Mutating a nanobody against a bacterial GYD domain-containing protein

Target: MATYVILAKFTDQGIKTVKNTPKRAAQVAEMATGFGCKVTNVYWTLGEYDVVVTLDAPDDQSLCALGMAIGAQGNVHTQTLRAFTKDEIGAIVAKLP

Starting nanobody: QVQLVESGGGLVQAGGSLKVSCAASGRTFSDLYYAWFRQAPGKEREFVSGIFPDGLALYADSVKGRFTISRDNTKNTVSLQMDSLKPEDTAVYYCAALDLSAAESDEYANLFYWGQGTQVTVSS

A model of the two together, with the target as the first chain:
């Protein structure tokens, strides 16, 4: 399992019906299980991005498939980051000279 | 609404093979994403495999290289070929479907339809 961060911006459709956003997040978390992914946190944010999601996925293919399924709903545009935990980054930097 | 019926479960010896199938009925099915889940006694239900309408397949790490998911859009079926079976694969296998074309107002928008499950038992 690897860690990912999804940065989302509402589309016009998504913001027009923004009262549904908590229900949509719960439904996305359920849908994610069907792609082998686990949503760990969801935050609604101020600034350039409207929603930030953290999740675990078995590989890039599963995460990409989930991201496309989310985007196909038409409520958000997404950008995905492959993330490293504190322990993972610690192991990586320990290899530096 | 979508109804899902699993079949093909049974008893098999370790190292053997088994194919489980799921038939979908109730509406047009070209836009369904199918997934297989399994649940062993006393354990949480876990994802096994999924397949998109175009045939893109996803697998849990525990089954990669041993299980193969496939679909037949003309018969509205999804199948899971399970090779090199282990006692740890013993579970009730559930078929699930997600309607990728569902409108947001649909009761099942972003929610899975579930089958009843089929028992797979792998003996040592």
């Amino acid at each position: 399992m690897a860690t990912y961060v999804i940065l989302a911006k509402f589309t016009d459709q998504g913001i027009k019906t923004v009262k549904n956003t908590p229900k949509r997040a719960a439904q996305v978390a359920e849908m994610a299980t069907g792609f082998g992914c686990k949503v760990t946190n969801v935050y609604w944010t101020l600034g350039e991005y409207d929603v930030v999601v953290t999740l675990d996925a078995p590989d890039d293919q599963s995460l990409c498939a989930l991201g496309m399924a989310i985007g196909a709903q038409g409520n958000v545009h997404t950008q995905t980051l492959r993330a490293f935990t504190k322990d993972e980054i610690g192991a990586i930097v320990a290899k530096l000279p | 609404q979508v109804q899902l019926v699993e079949s093909g479960g049974g008893l098999v010896q370790a190292g053997g093979s088994l194919k489980v199938s799921c038939a979908a009925s109730g509406r047009t099915f070209s836009d369904l994403y199918y997934a297989w889940f399994r649940q062993a006694p006393g354990k949480e239900r876990e994802f096994v495999s999924g397949i998109f309408p175009d045939g893109l397949a996803l697998y849990a790490d525990s089954v990669k290289g041993r299980f193969t998911i496939s679909r037949d859009n003309t018969k509205n079926t999804v199948s899971l070929q399970m090779d090199s079976l282990k006692p740890e694969d013993t579970a009730v296998y559930y078929c699930a479907a997600l309607d990728l074309s569902a409108a947001e107002s649909d009761e099942y928008a972003n929610l899975f339809y579930w089958g009843q499950g089929t028992q797979v038992t792998v003996s040592s």

The site is a mostly helical surface around target M31, G34 and F35. Binder Y33, F37, F47, F52 and L58 gather around G34 and F35, while the CDR3 loop reaches target R24, Q27, M31 and Q73. Numbering runs sequentially along each chain, with no antibody scheme.

All structures and effects here are model predictions, untested by experiment. Each step mutates the working design, the best so far, and is compared with it.

1. How is binding affected by F52W in CDR2? It is predicted to weaken. Binder F52 rests against target F35 and A65, whereas the tryptophan variant has no reliable pose. The larger ring may not fit that space.

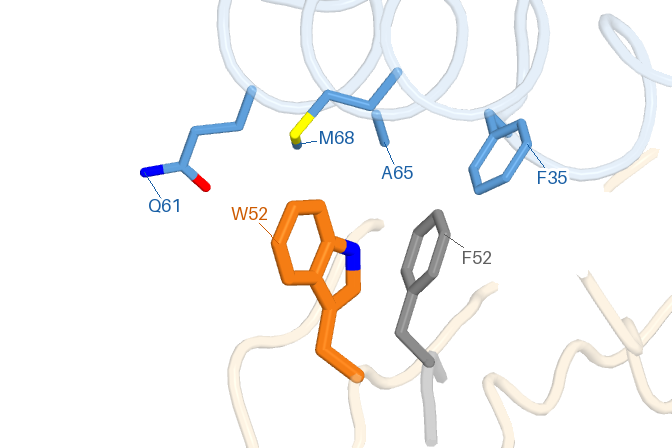
F52W near target F35, Q61, A65 and M68, with the old side chain gray, the new one orange and target residues blue. The close-ups each come from a single predicted structure, whose polar contacts are dashed; the text follows the consensus of the predictions, so the two can differ.

2. Does D54N in CDR2 gain or lose affinity? Neither, by prediction. Aspartate and asparagine both lack a lasting contact with the target, so removing the charge probably matters little.

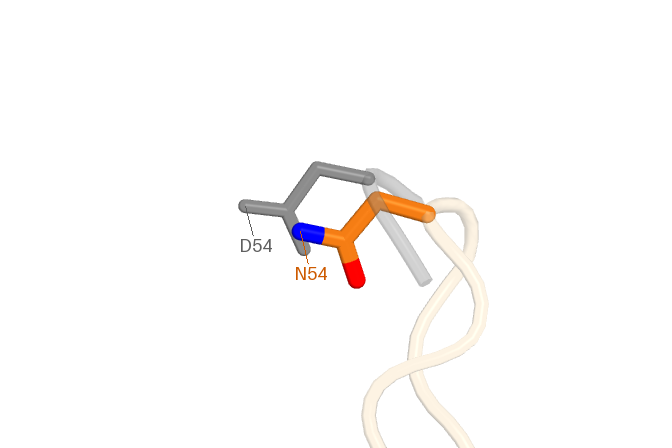
D54N, with no target residue close enough to draw.

3. What would you expect from A109N in CDR3? Expect roughly unchanged binding. The alanine's backbone hydrogen bond to target Q27 disappears, and asparagine finds no steady partner. Binder E104 also loses its salt bridge to target R24, and binder N110 its hydrogen bond to Q73. New packing, of binder L98 on target F35 and binder L111 on E30 and M31, may compensate.

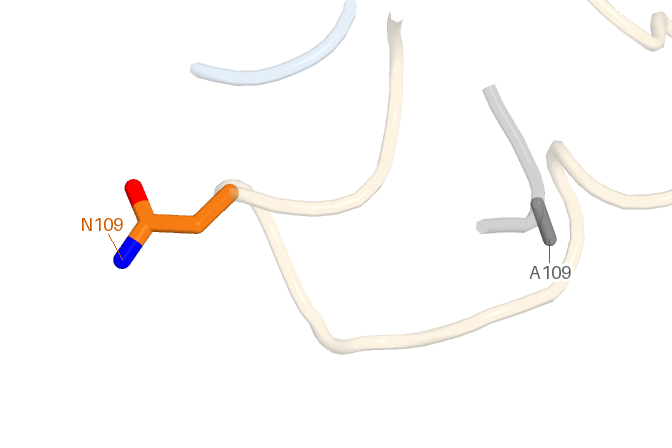
A109N, with the old binder laid onto the new pose and no target residue near enough to show.

4. Does L58P in CDR2 cost us anything? Yes, a large loss of binding is predicted. Leucine lies against target F35, Q61 and S62, but with proline the complex cannot be placed with confidence. Proline has less reach and restricts the backbone, and either could disrupt this contact.

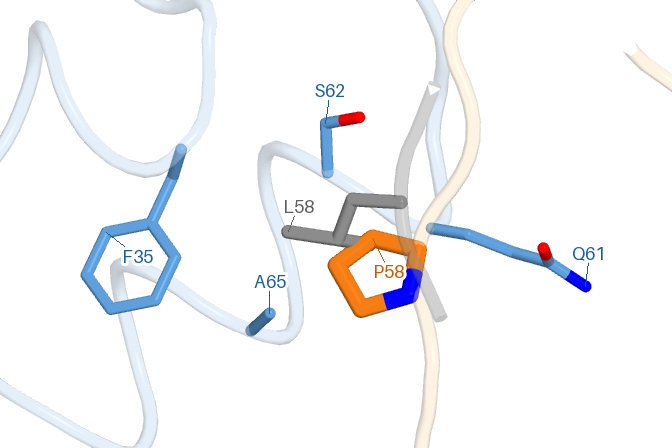
L58P beside target F35, Q61, S62 and A65.

5. Is Y33S in CDR1 worth making? Probably not, as binding is predicted to fall sharply. Tyrosine covers target G34 and F35 and hydrogen-bonds to the G34 backbone. The serine variant yields no dependable pose. It keeps a hydroxyl, but presumably lacks the ring needed to span the gap.

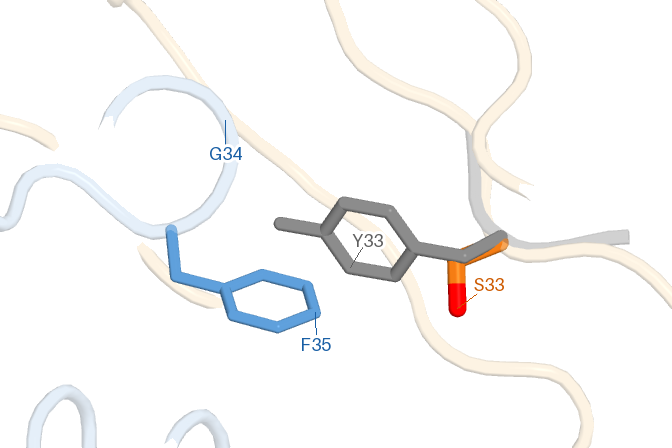
Y33S near target G34 and F35, with the variant laid onto the earlier pose.

6. Imagine changing only N110S, in CDR3: how would affinity compare? It is predicted to be higher. Asparagine touches target Q27 and hydrogen-bonds to Q73, while serine bonds to E30 instead. Binder L98 shifts from target M31 to F35, binder L111 settles on M31, and binder D61 bonds to the target's M1 backbone. The E104 salt bridge to target R24 is lost. The smaller side chain may let the loop sit more comfortably, and N110S joins the working design.

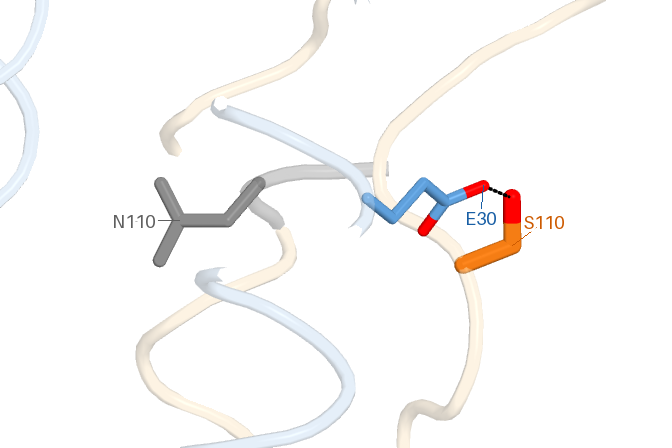
N110S beside target E30, with the old binder laid onto the new pose.

7. What does Y33M in CDR1 do to binding? It is predicted to weaken it greatly. Tyrosine's packing and hydrogen bond at target G34 and F35 give way to an uncertain pose. Serine offers a hydroxyl and methionine offers nonpolar bulk, yet neither suffices, suggesting a need for the ring, perhaps together with its hydroxyl.

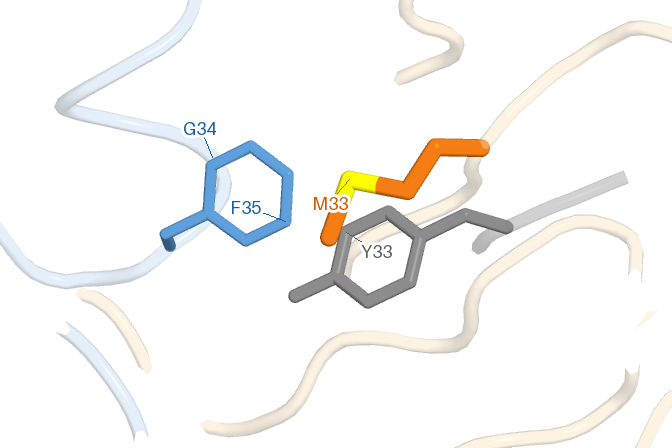
Y33M beside target G34 and F35.

8. Is affinity gained or lost with L100N in CDR3? The prediction is a loss. Leucine only grazes target M31 and Q73, while asparagine hydrogen-bonds to Q73 and the A69 backbone. These contacts do not explain the decline. Possibly the bonds fail to repay the cost of taking an amide out of water.

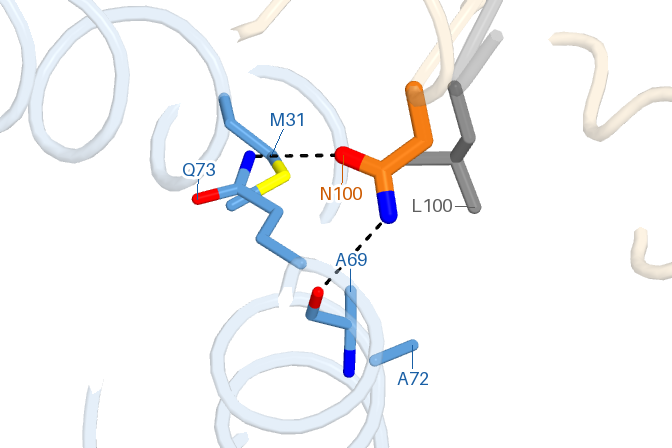
L100N among target M31, A69, A72 and Q73.

9. What should we expect if L56H is made in CDR2? Expect much weaker binding. Histidine keeps leucine's packing against target Q61 and adds hydrogen bonds to D59 and Q61, while binder D61 loses its bond to the target's M1 backbone. The size of the drop is not evident from these contacts, though a polar ring may be costly to bury here.

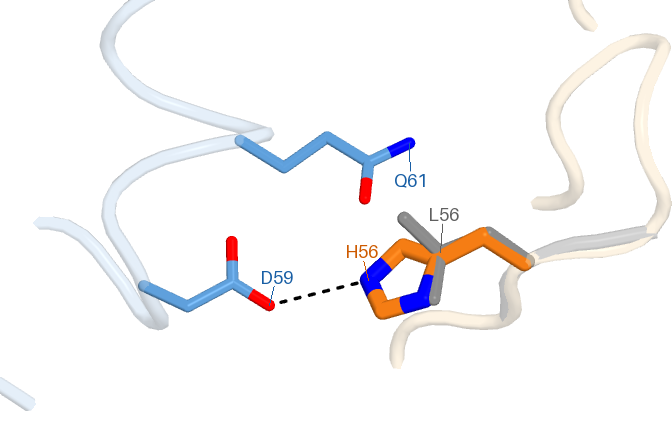
L56H near target D59 and Q61, with the old binder laid onto the new pose.

10. Is there a cost to E104F in CDR3? No, binding is predicted to improve. Glutamate, without its original salt bridge, merely brushes target Q13. Phenylalanine nestles against R24, Q27, V28, M31 and Q73, and its backbone bonds to Q73. The backbones of binder A57 and S105 gain bonds to target Q61 and Q27 respectively, although binder L98 leaves F35. The ring probably helps by covering V28, M31 and the nonpolar stems of their polar neighbours. The working design now carries N110S/E104F.

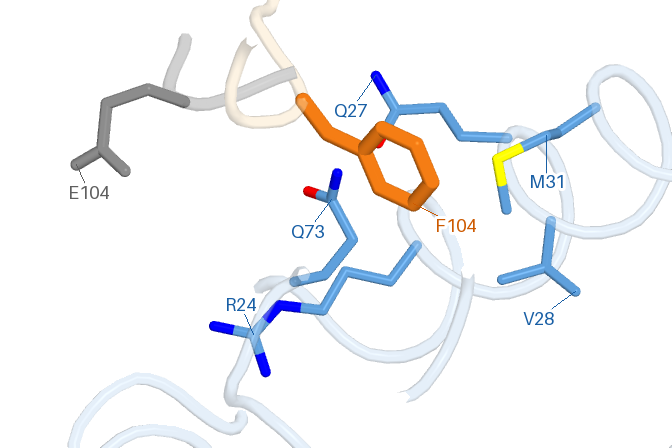
E104F among target R24, Q27, V28, M31 and Q73, with the old binder laid onto the new pose.

11. Would S105D in CDR3 be worthwhile? Not for binding, where little change is expected. Serine and aspartate both hydrogen-bond to target Q27 through the backbone, which likely explains why the side chain can vary.

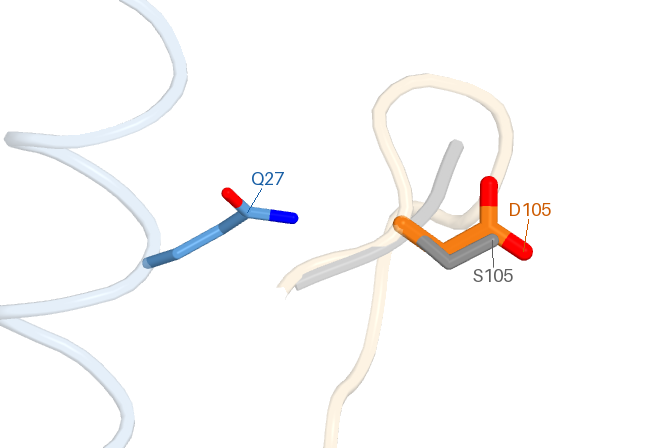
S105D beside target Q27.

12. Suppose the only difference is S101R in CDR3: how does affinity compare? It is predicted to be comparable. Neither serine nor the longer, positively charged arginine engages the target consistently.

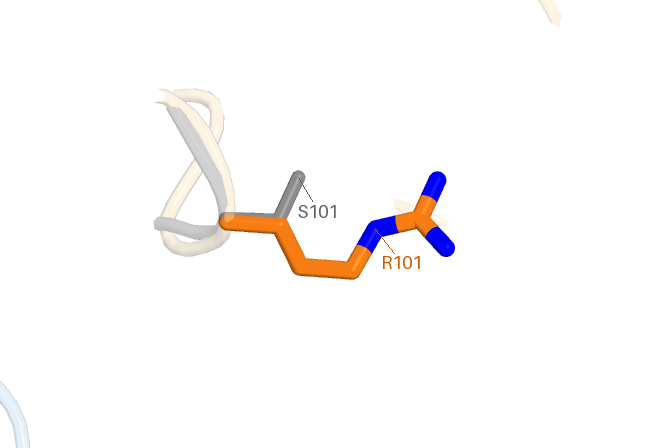
S101R, with no target residue within drawing range.

13. How does binding respond to L56F in CDR2? Hardly at all, by prediction. Phenylalanine leans on target Q61 as leucine does. Binder A57 loses its bond to Q61 and binder F104 its contact with target R24, at no evident cost. Since this ring is tolerated, histidine's problem is more plausibly polarity than size.

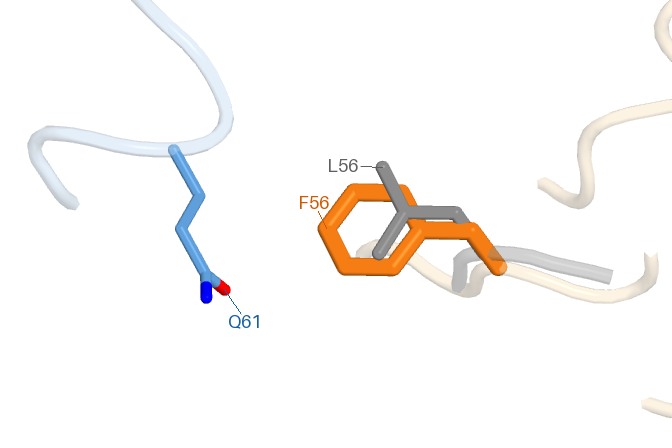
L56F beside target Q61.

14. Does affinity rise or fall with E107K in CDR3? Neither is predicted. Glutamate has no persistent target contact, and lysine only skims target Q27. The position seems too peripheral for a charge reversal to matter.

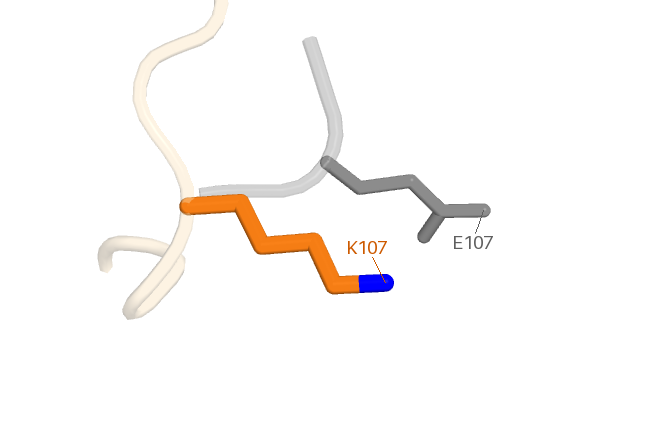
E107K, with the old binder laid onto the new pose and no target residue close enough to draw.

15. What would you anticipate from S110Y in CDR3? Much weaker binding is expected. Serine's hydrogen bond to target E30 is replaced by tyrosine packing on Q27, M31 and Q73, a surface binder F104 already uses. F104 loses contact with target R24, and the backbone bonds from binder A57 to Q61 and binder A102 to Q73 disappear. The rings may crowd each other, consistent with serine also outperforming the larger asparagine.

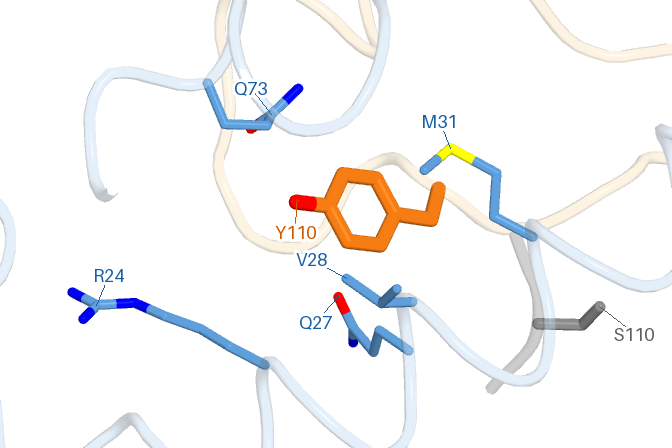
S110Y near target R24, Q27, V28, M31 and Q73, with the old binder laid onto the new pose.

16. Do we give anything up with L100A in CDR3? Yes, predicted binding drops steeply. Leucine lightly touches target F35, A69 and Q73, while alanine makes no steady contact. The backbone bonds of binder A57 and A102 are again lost, as is F104's contact with target R24. With asparagine also unfavorable, leucine's nonpolar bulk may support the loop's shape more than its slight contacts suggest.

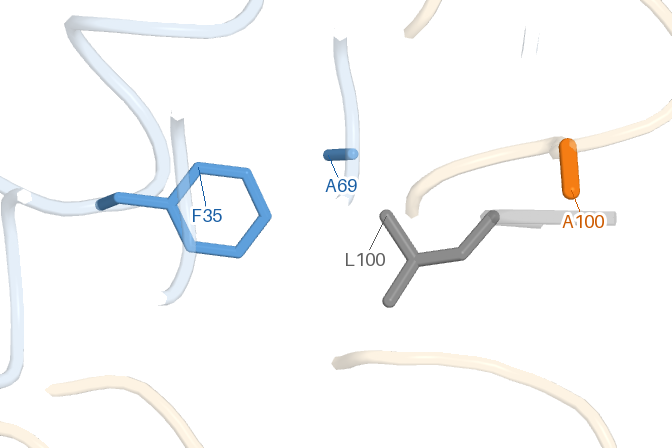
L100A near target F35 and A69.

The best design overall carries N110S/E104F. It is predicted to bind far better than the start, with moderate confidence in the modelled interface.

Final nanobody: QVQLVESGGGLVQAGGSLKVSCAASGRTFSDLYYAWFRQAPGKEREFVSGIFPDGLALYADSVKGRFTISRDNTKNTVSLQMDSLKPEDTAVYYCAALDLSAAFSDEYASLFYWGQGTQVTVSS

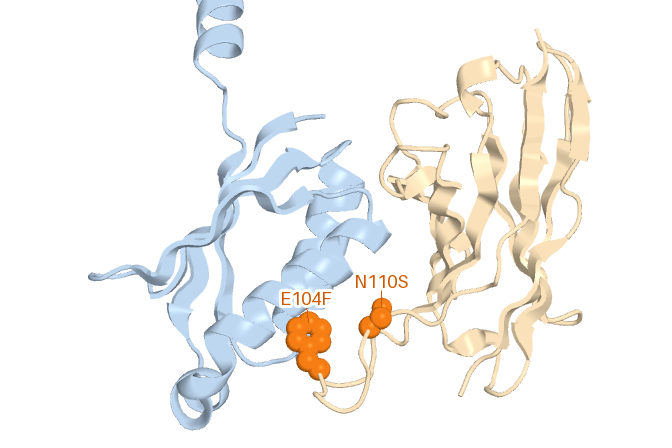
The final complex, with the target pale blue, the binder pale orange and the side chains that differ from the start as orange spheres.

What does this target want from a binder? The predictions favor aromatic and aliphatic cover around target G34 and F35: tyrosine at binder 33, phenylalanine at 52 and leucine at 58. Binder F37, F47 and F112 and the K64 salt bridge to target D59 also contribute contacts, but no step probes them. Binder 56 suits leucine or phenylalanine against target Q61.

In CDR3, the predictions favor phenylalanine at 104 against target V28 and M31, a small serine at 110 that bonds to E30, and leucine at 100. Binder 54, 101, 105, 107 and 109 tolerate the mutations tried, with no clear gain.

They argue against replacing the tyrosine at 33, enlarging 52 or 110, putting proline at 58, shrinking 100, or making 56 or 100 polar, even when that adds hydrogen bonds.